# Minibinder edits against an ASCH domain-containing protein

The target is an ASCH domain-containing protein from the Parcubacteria group.

Target sequence: MKKKSRLNLNPNEMAFRKIYWPLLQQKKIFTVFRPDSRMCGEHKGYCEGQKVQARIIDKVGTDWAGIPPKFSGKFFKNIIIKKIEIRKIKQLVRRDFKGSTPDIYDKNLLIYHLGVVYNLSPEEINLESLVTKISFVYL

Starting binder sequence: SRFQRLKAQLAAMSLAEADAFFAANRGNSDVLGLAFTVLVRTEDEEKAKVFLDFMERRTPEDDAQ

Here is the predicted structure of the unmutated complex.
Amino acid sequence: MKKKSRLNLNPNEMAFRKIYWPLLQQKKIFTVFRPDSRMCGEHKGYCEGQKVQARIIDKVGTDWAGIPPKFSGKFFKNIIIKKIEIRKIKQLVRRDFKGSTPDIYDKNLLIYHLGVVYNLSPEEINLESLVTKISFVYL
Amino acid sequence: SRFQRLKAQLAAMSLAEADAFFAANRGNSDVLGLAFTVLVRTEDEEKAKVFLDFMERRTPEDDAQ
């Protein structure tokens, strides 16, 4: 069962870990994946055409302890959401990973990444699971 | 545990040794996924950069069929 975060993030922000800043700075990232359905109007969802600030996390928060992430005041990029697609992980093919981070270049690595980042068990994240593929462009 | 053993192994590696380790495991997503998990949780930015550079190099292999 997926745990809901206690922390409310600004709906016009998208968080990236600090290790990804060089890729974001160079505009090499234009695809991200999030667990479950995150359509427009839903919790943690984005809308096509939405202006979003892709922000770097200076310190990771601890959701279960109520500790929010600490954002960089300096390292960000302005993006526009172009496309939102709900897919089962098993349906993803090679080109779906174009523009994602290099550590997420196939379905198995995507499962590992989401499991780590969102603290999901193999029963919660596997080939039958839904993900939201979010494509964006830079302003 | 696998996590603790890999954590100790990665901590002991130079950047060049880590690069070689990732390359030796290029076909093993379980090992690579765990390695990245270790690097993220230990906040090892330098080895994480080496990992990301390695993974970018892997893309041509996949495109080759």

All structures and outcomes here are computed predictions, untested by experiment.

## Design 1

How does the starting binder fare with Phe36→Leu + Glu56→Arg + Asp62→Pro?

It scores far below the parent sequence, meaning the best binder so far. Originally, Phe36 packs against target Ile19 and Asp103, Glu56 against target Pro102, and Asp62 forms a salt bridge with target Arg94. The variant has no reliable pose, so the cause is unresolved.

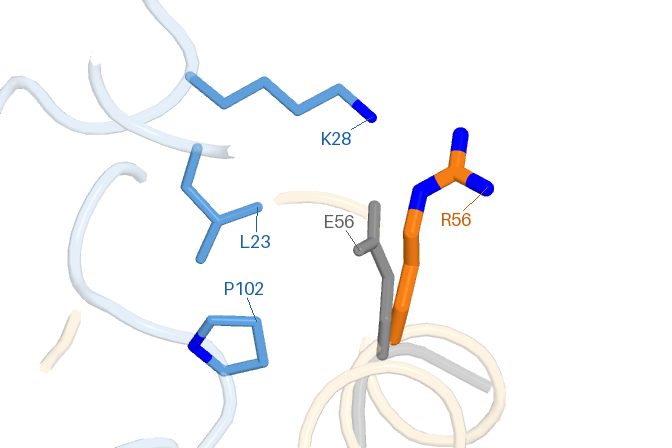
Glu56→Arg overlaid on the earlier pose near target Leu23, Lys28 and Pro102, with the old side chain gray, the new orange and target residues blue. Each close-up shows one of several predicted models, with close polar atoms joined by dashes; the description keeps to bonds found in a majority of the models.

## Design 2

What comes of Met55→Gly + Pro60→Glu?

This pair scores far above the parent sequence and is carried forward. Met55 rests on target Pro102, Asp103 and Tyr105, whereas glycine only grazes Pro102. Neither residue at binder position 60 holds a contact. Removing proline may favor helix 4, but the contacts leave the gain unexplained.

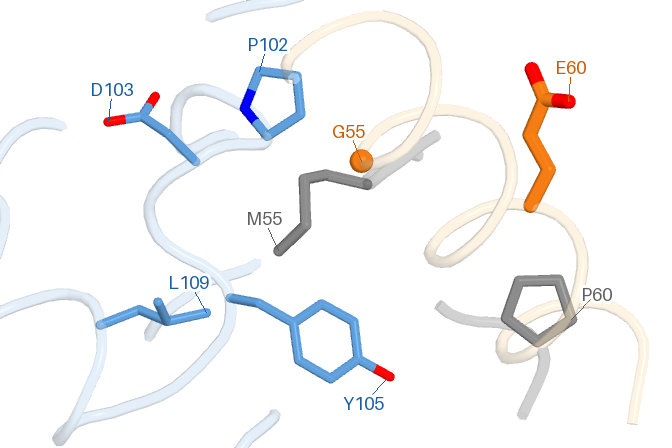
Met55→Gly + Pro60→Glu with target Pro102, Asp103, Tyr105 and Leu109.

## Design 3

What happens with Gly33→Asp + Phe51→Ile?

The design falls far below the parent sequence. Binder Gly33 brushes target Leu109 and Tyr112, and Phe51 lies against target Asp103. No dependable pose emerges after editing; a charge crowded against hydrophobic residues, or the lost ring, could be responsible.

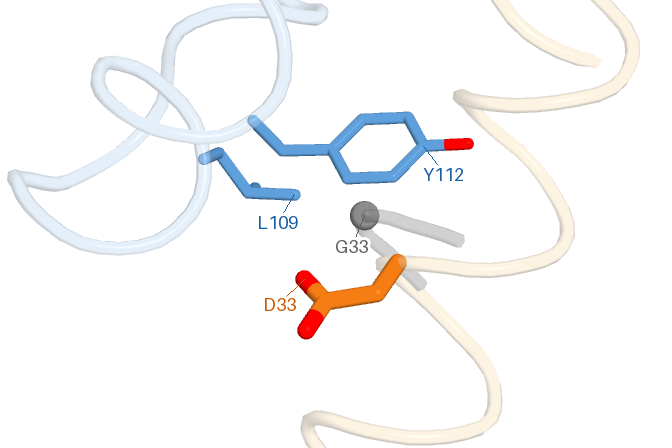
Gly33→Asp beside target Leu109 and Tyr112.

## Design 4

Where does Glu45→Tyr + Thr59→Arg land?

It scores about level with the parent sequence, which stays. Binder position 45 trades a salt bridge with target Lys18 for packing on target Ile19. Thr59 hardly reaches target Tyr105, while arginine hydrogen-bonds to target Ser100 and the backbone at Ser100 and Ile104. Gains and losses may cancel.

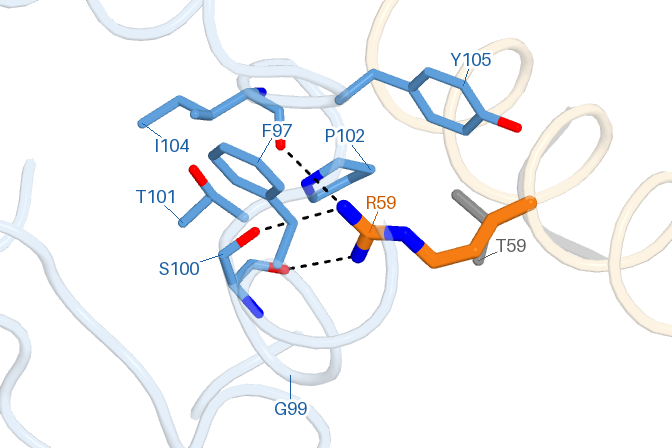
Thr59→Arg with target Phe97, Ser100, Ile104 and Tyr105.

## Design 5

What is the effect of Leu32→Glu + Arg41→Glu?

The score drops below the parent's. Binder position 32 loses its faint touch on target Leu109, while position 41 still meets target Val116. The pose shifts, breaking binder Ser29's hydrogen bond to target Asp106. Added negative charge may suit this largely hydrophobic surface poorly.

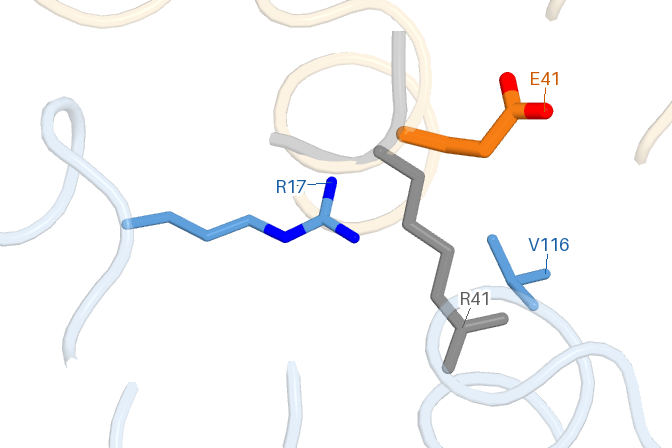
Arg41→Glu near target Arg17 and Val116, with the old binder overlaid on the new pose.

## Design 6

How does Gly33→Ala + Glu45→Ala compare?

It ends up far below the parent sequence, without a credible pose. Alanine cannot keep Glu45's salt bridge to target Lys18, although design 4 gives that up without collapsing. This suggests that even a methyl group at binder position 33 crowds target Leu109 and Tyr112.

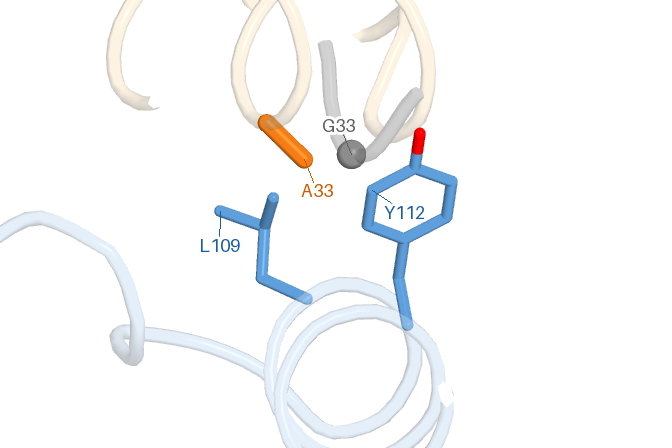
Gly33→Ala facing target Leu109 and Tyr112.

## Design 7

What does Glu56→Ala + Thr59→Arg do?

The result scores far above the parent sequence and replaces it. Ala56 keeps packing on target Pro102 but forfeits glutamate's salt bridge to target Lys28. Arg59 hydrogen-bonds to target Ser100 and the backbone at Phe97, Ser100 and Ile104. Its guanidinium group plausibly anchors this loop, though design 4 shows that it guarantees no gain.

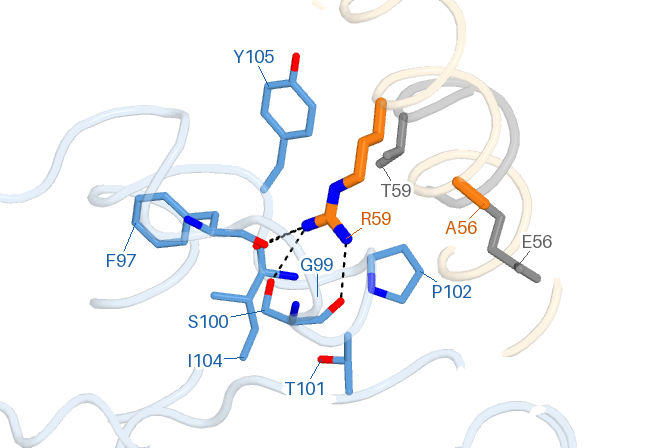
Thr59→Arg + Glu56→Ala with target Phe97, Ser100, Pro102 and Ile104.

## Design 8

What follows from Ala56→Ile + Asp62→Val?

This design scores below its parent. Like alanine, Ile56 contacts target Pro102. Val62 retains Asp62's contacts with target Arg94 but loses the packing and hydrogen bond with target Tyr105, a possible cost of going nonpolar.

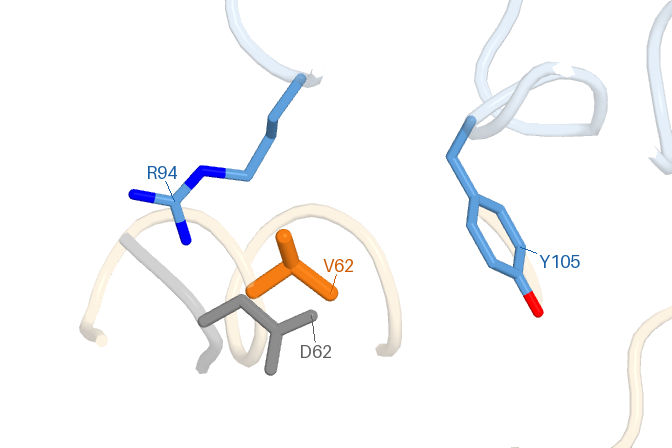
Asp62→Val near target Arg94 and Tyr105.

## Design 9

How does Leu52→Arg + Asp62→Ser perform?

It comes in far below the parent sequence. Leu52 nestles against target Ile19, Tyr20, Pro102 and Asp103; arginine keeps some packing and hydrogen-bonds to the Ile19 backbone, but brings charge into a mostly hydrophobic patch. Ser62 loses target Tyr105 and scarcely reaches target Arg94. Either change could hurt.

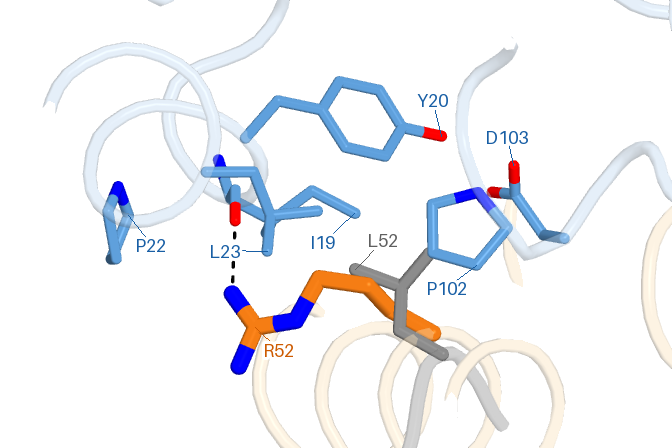
Leu52→Arg among target Ile19, Tyr20, Leu23, Pro102 and Asp103.

## Design 10

What results from Leu34→Met + Arg59→Asp?

The variant scores far below the parent sequence. Both residues at binder position 34 merely skim target Tyr112. Asp59 gains a salt bridge with target Arg94 but abandons arginine's loop hydrogen bonds. That seems the likelier cost, since a carboxylate cannot donate to backbone carbonyls.

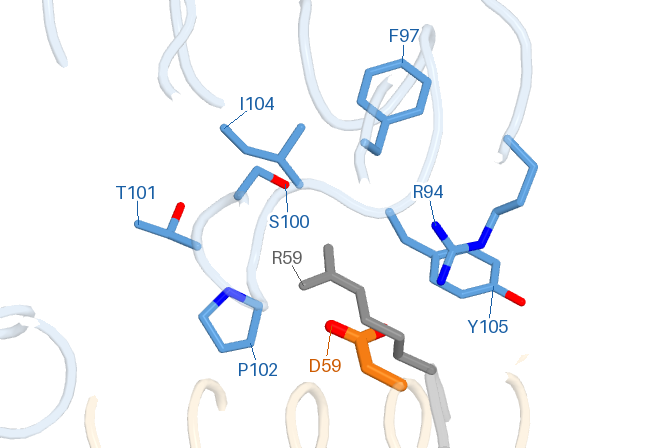
Arg59→Asp with target Arg94, Phe97, Ser100 and Ile104.

## Design 11

Where does Asp30→Trp + Gly55→Leu place?

Its score is far below the parent's. Trp30 replaces a hydrogen bond to target Tyr112 with packing on Leu109 and Tyr112, and Leu55 settles on target Pro102. The pose shifts, and binder Phe36 leaves target His113 and Val116, suggesting that the added bulk displaces helix 3.

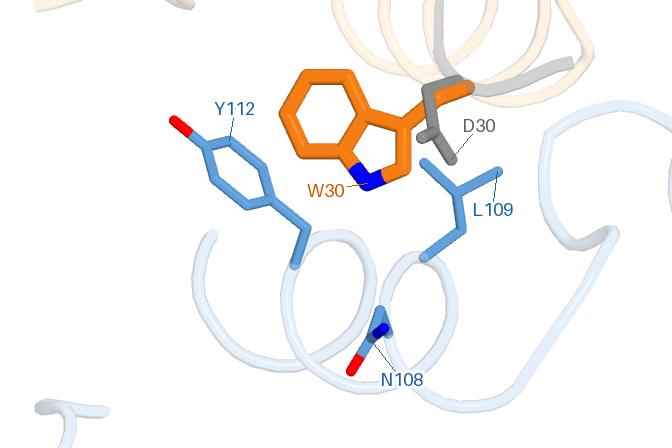
Asp30→Trp near target Asn108, Leu109 and Tyr112, with the old binder overlaid on the new pose.

## Design 12

What happens with Arg58→Gly + Asp63→Met?

The pair scores far below the parent sequence. Gly58 loses arginine's packing on target Tyr105 and may loosen helix 4. Met63 lies against target Arg94 and Lys98 but cannot keep aspartate's salt bridge with Arg94, so both edits remove something plausibly useful.

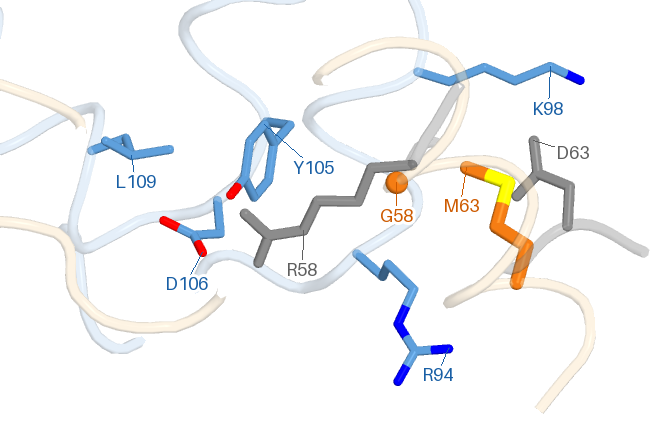
Asp63→Met + Arg58→Gly near target Arg94, Lys98 and Tyr105.

## Design 13

How does Leu52→Pro + Arg59→His fare?

It lands far below the parent sequence, in a different pose. Pro52 keeps none of leucine's packing and probably distorts helix 4. His59 packs on and hydrogen-bonds to target Tyr105, giving up arginine's bonds to target Phe97, Ser100 and Ile104.

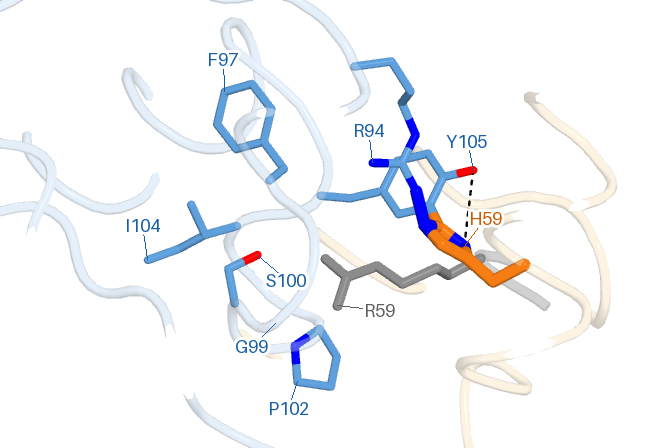
Arg59→His with target Phe97, Ser100, Ile104 and Tyr105.

## Design 14

What comes of Ser29→Tyr + Phe36→Ile?

The score sinks far below the parent's. Tyr29 spreads over target Asp106, Asn108 and Leu109 but loses serine's hydrogen bond to Asp106. Phe36 spans target Asp103, His113 and Val116, whereas isoleucine only brushes Asp103. Binder Val40 and Arg41 also leave Val116, so helix 3 appears less well seated.

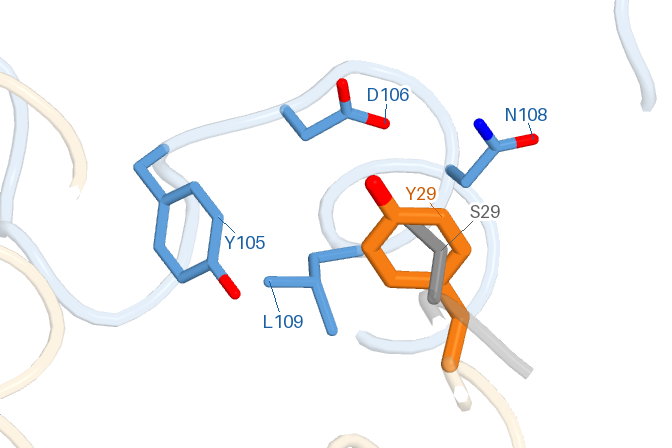
Ser29→Tyr beside target Asp106, Asn108 and Leu109.

## Design 15

What does Ala48→Leu + Gly55→Met + Ala56→Glu do?

This combination scores above the parent sequence and takes its place. Leu48 packs on target Ile19, which alanine hardly reaches. Met55 covers target Pro102 and Tyr105 better than glycine, and Glu56 regains the salt bridge to target Lys28. The last two edits restore starting residues, suggesting that their removal was not essential to the earlier gains.

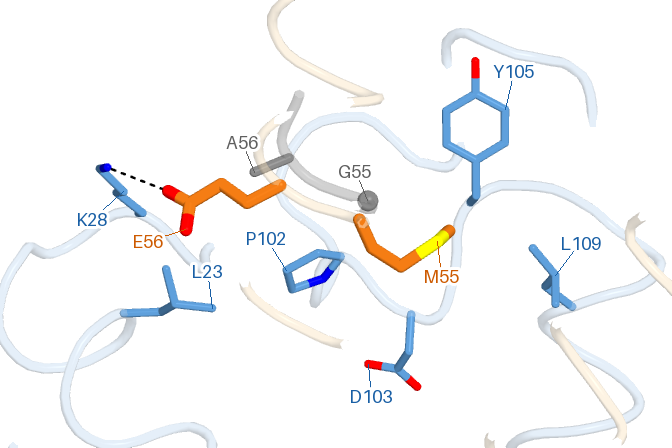
Gly55→Met + Ala56→Glu with target Lys28, Pro102 and Tyr105.

## Design 16

How does Glu56→Phe + Arg58→Gln + Arg59→Ile compare?

It scores below the parent sequence. Phe56 swaps the salt bridge to target Lys28 for packing on Leu23 and Lys28, while Gln58 stays on target Tyr105. Ile59 contacts target Pro102 and Tyr105 without arginine's hydrogen bonds. Nonpolar packing apparently fails to repay the lost polar interactions.

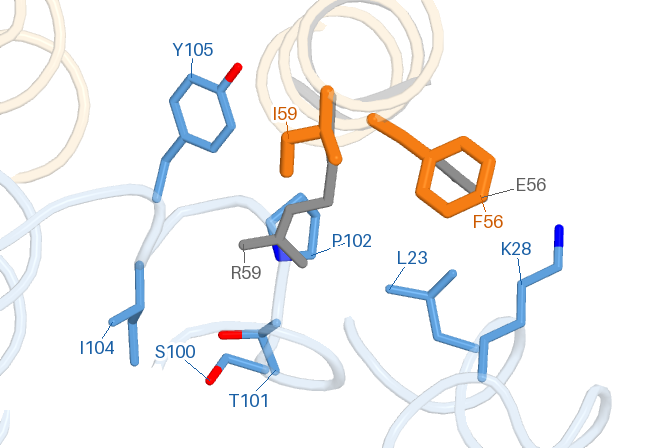
Arg59→Ile + Glu56→Phe with target Leu23, Lys28, Pro102 and Tyr105.

## Design 17

What is the effect of Phe21→Leu + Ala23→Glu?

The design scores roughly even with the parent sequence, which is retained. Both positions lie in binder helix 2 and have no lasting target contact before or after, consistent with the small effect.

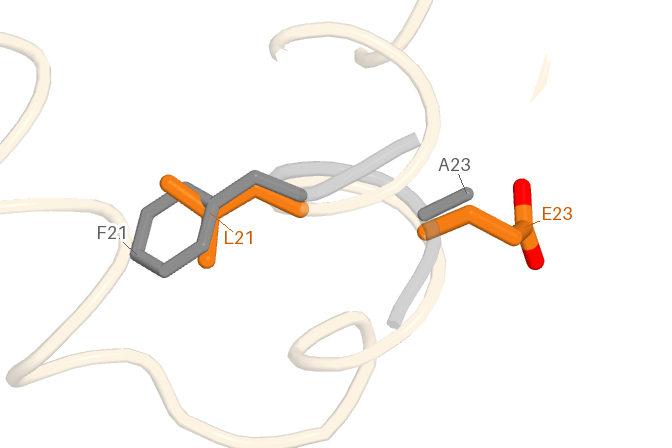
Phe21→Leu + Ala23→Glu, with no target residue close enough to draw.

## What the target wants

Design 15 is the best overall, scoring far above the start with a confidently predicted interface. Its net changes are Ala48→Leu + Thr59→Arg + Pro60→Glu.

Final binder sequence: SRFQRLKAQLAAMSLAEADAFFAANRGNSDVLGLAFTVLVRTEDEEKLKVFLDFMERRREEDDAQ

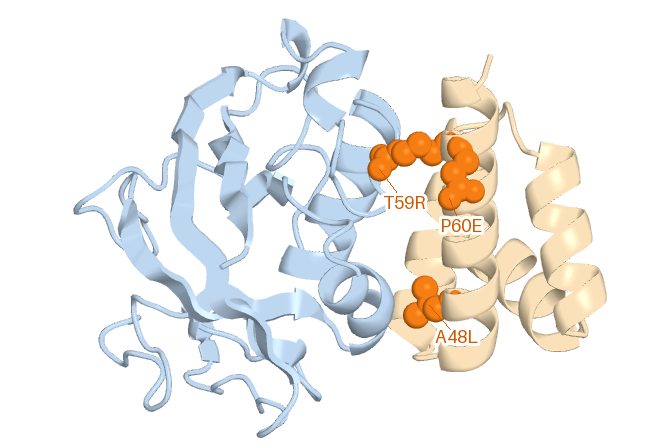
The final complex, with the target pale blue, the binder pale orange and side chains differing from the start as orange spheres.

No edit is tested alone, so these preferences are inferred. On binder helix 3, the predictions favor a small polar Ser29 bonding to target Asp106, glycine at 33 beside target Leu109 and Tyr112, and aromatic Phe36 against target Asp103, His113 and Val116. Binder Thr37, Val40 and Arg41 also cover Val116.

On helix 4, they favor hydrophobic Leu48 and Leu52 around target Ile19 and Tyr20, and Phe51 against target Asp103. Arg59 supplies a long hydrogen-bond donor for the backbone at target Ser100 and Ile104, while Arg58 packs on target Tyr105 and Asp62 hydrogen-bonds to it. Binder positions 55 and 56, over target Pro102, are more permissive: methionine or glycine at 55, and glutamate or alanine at 56, all appear in improved designs.

The predictions argue against any side chain at binder position 33, aliphatic replacements for Phe36, bulky rings at 29 or 30, charge or proline at 52, and losing Arg59 or Asp62.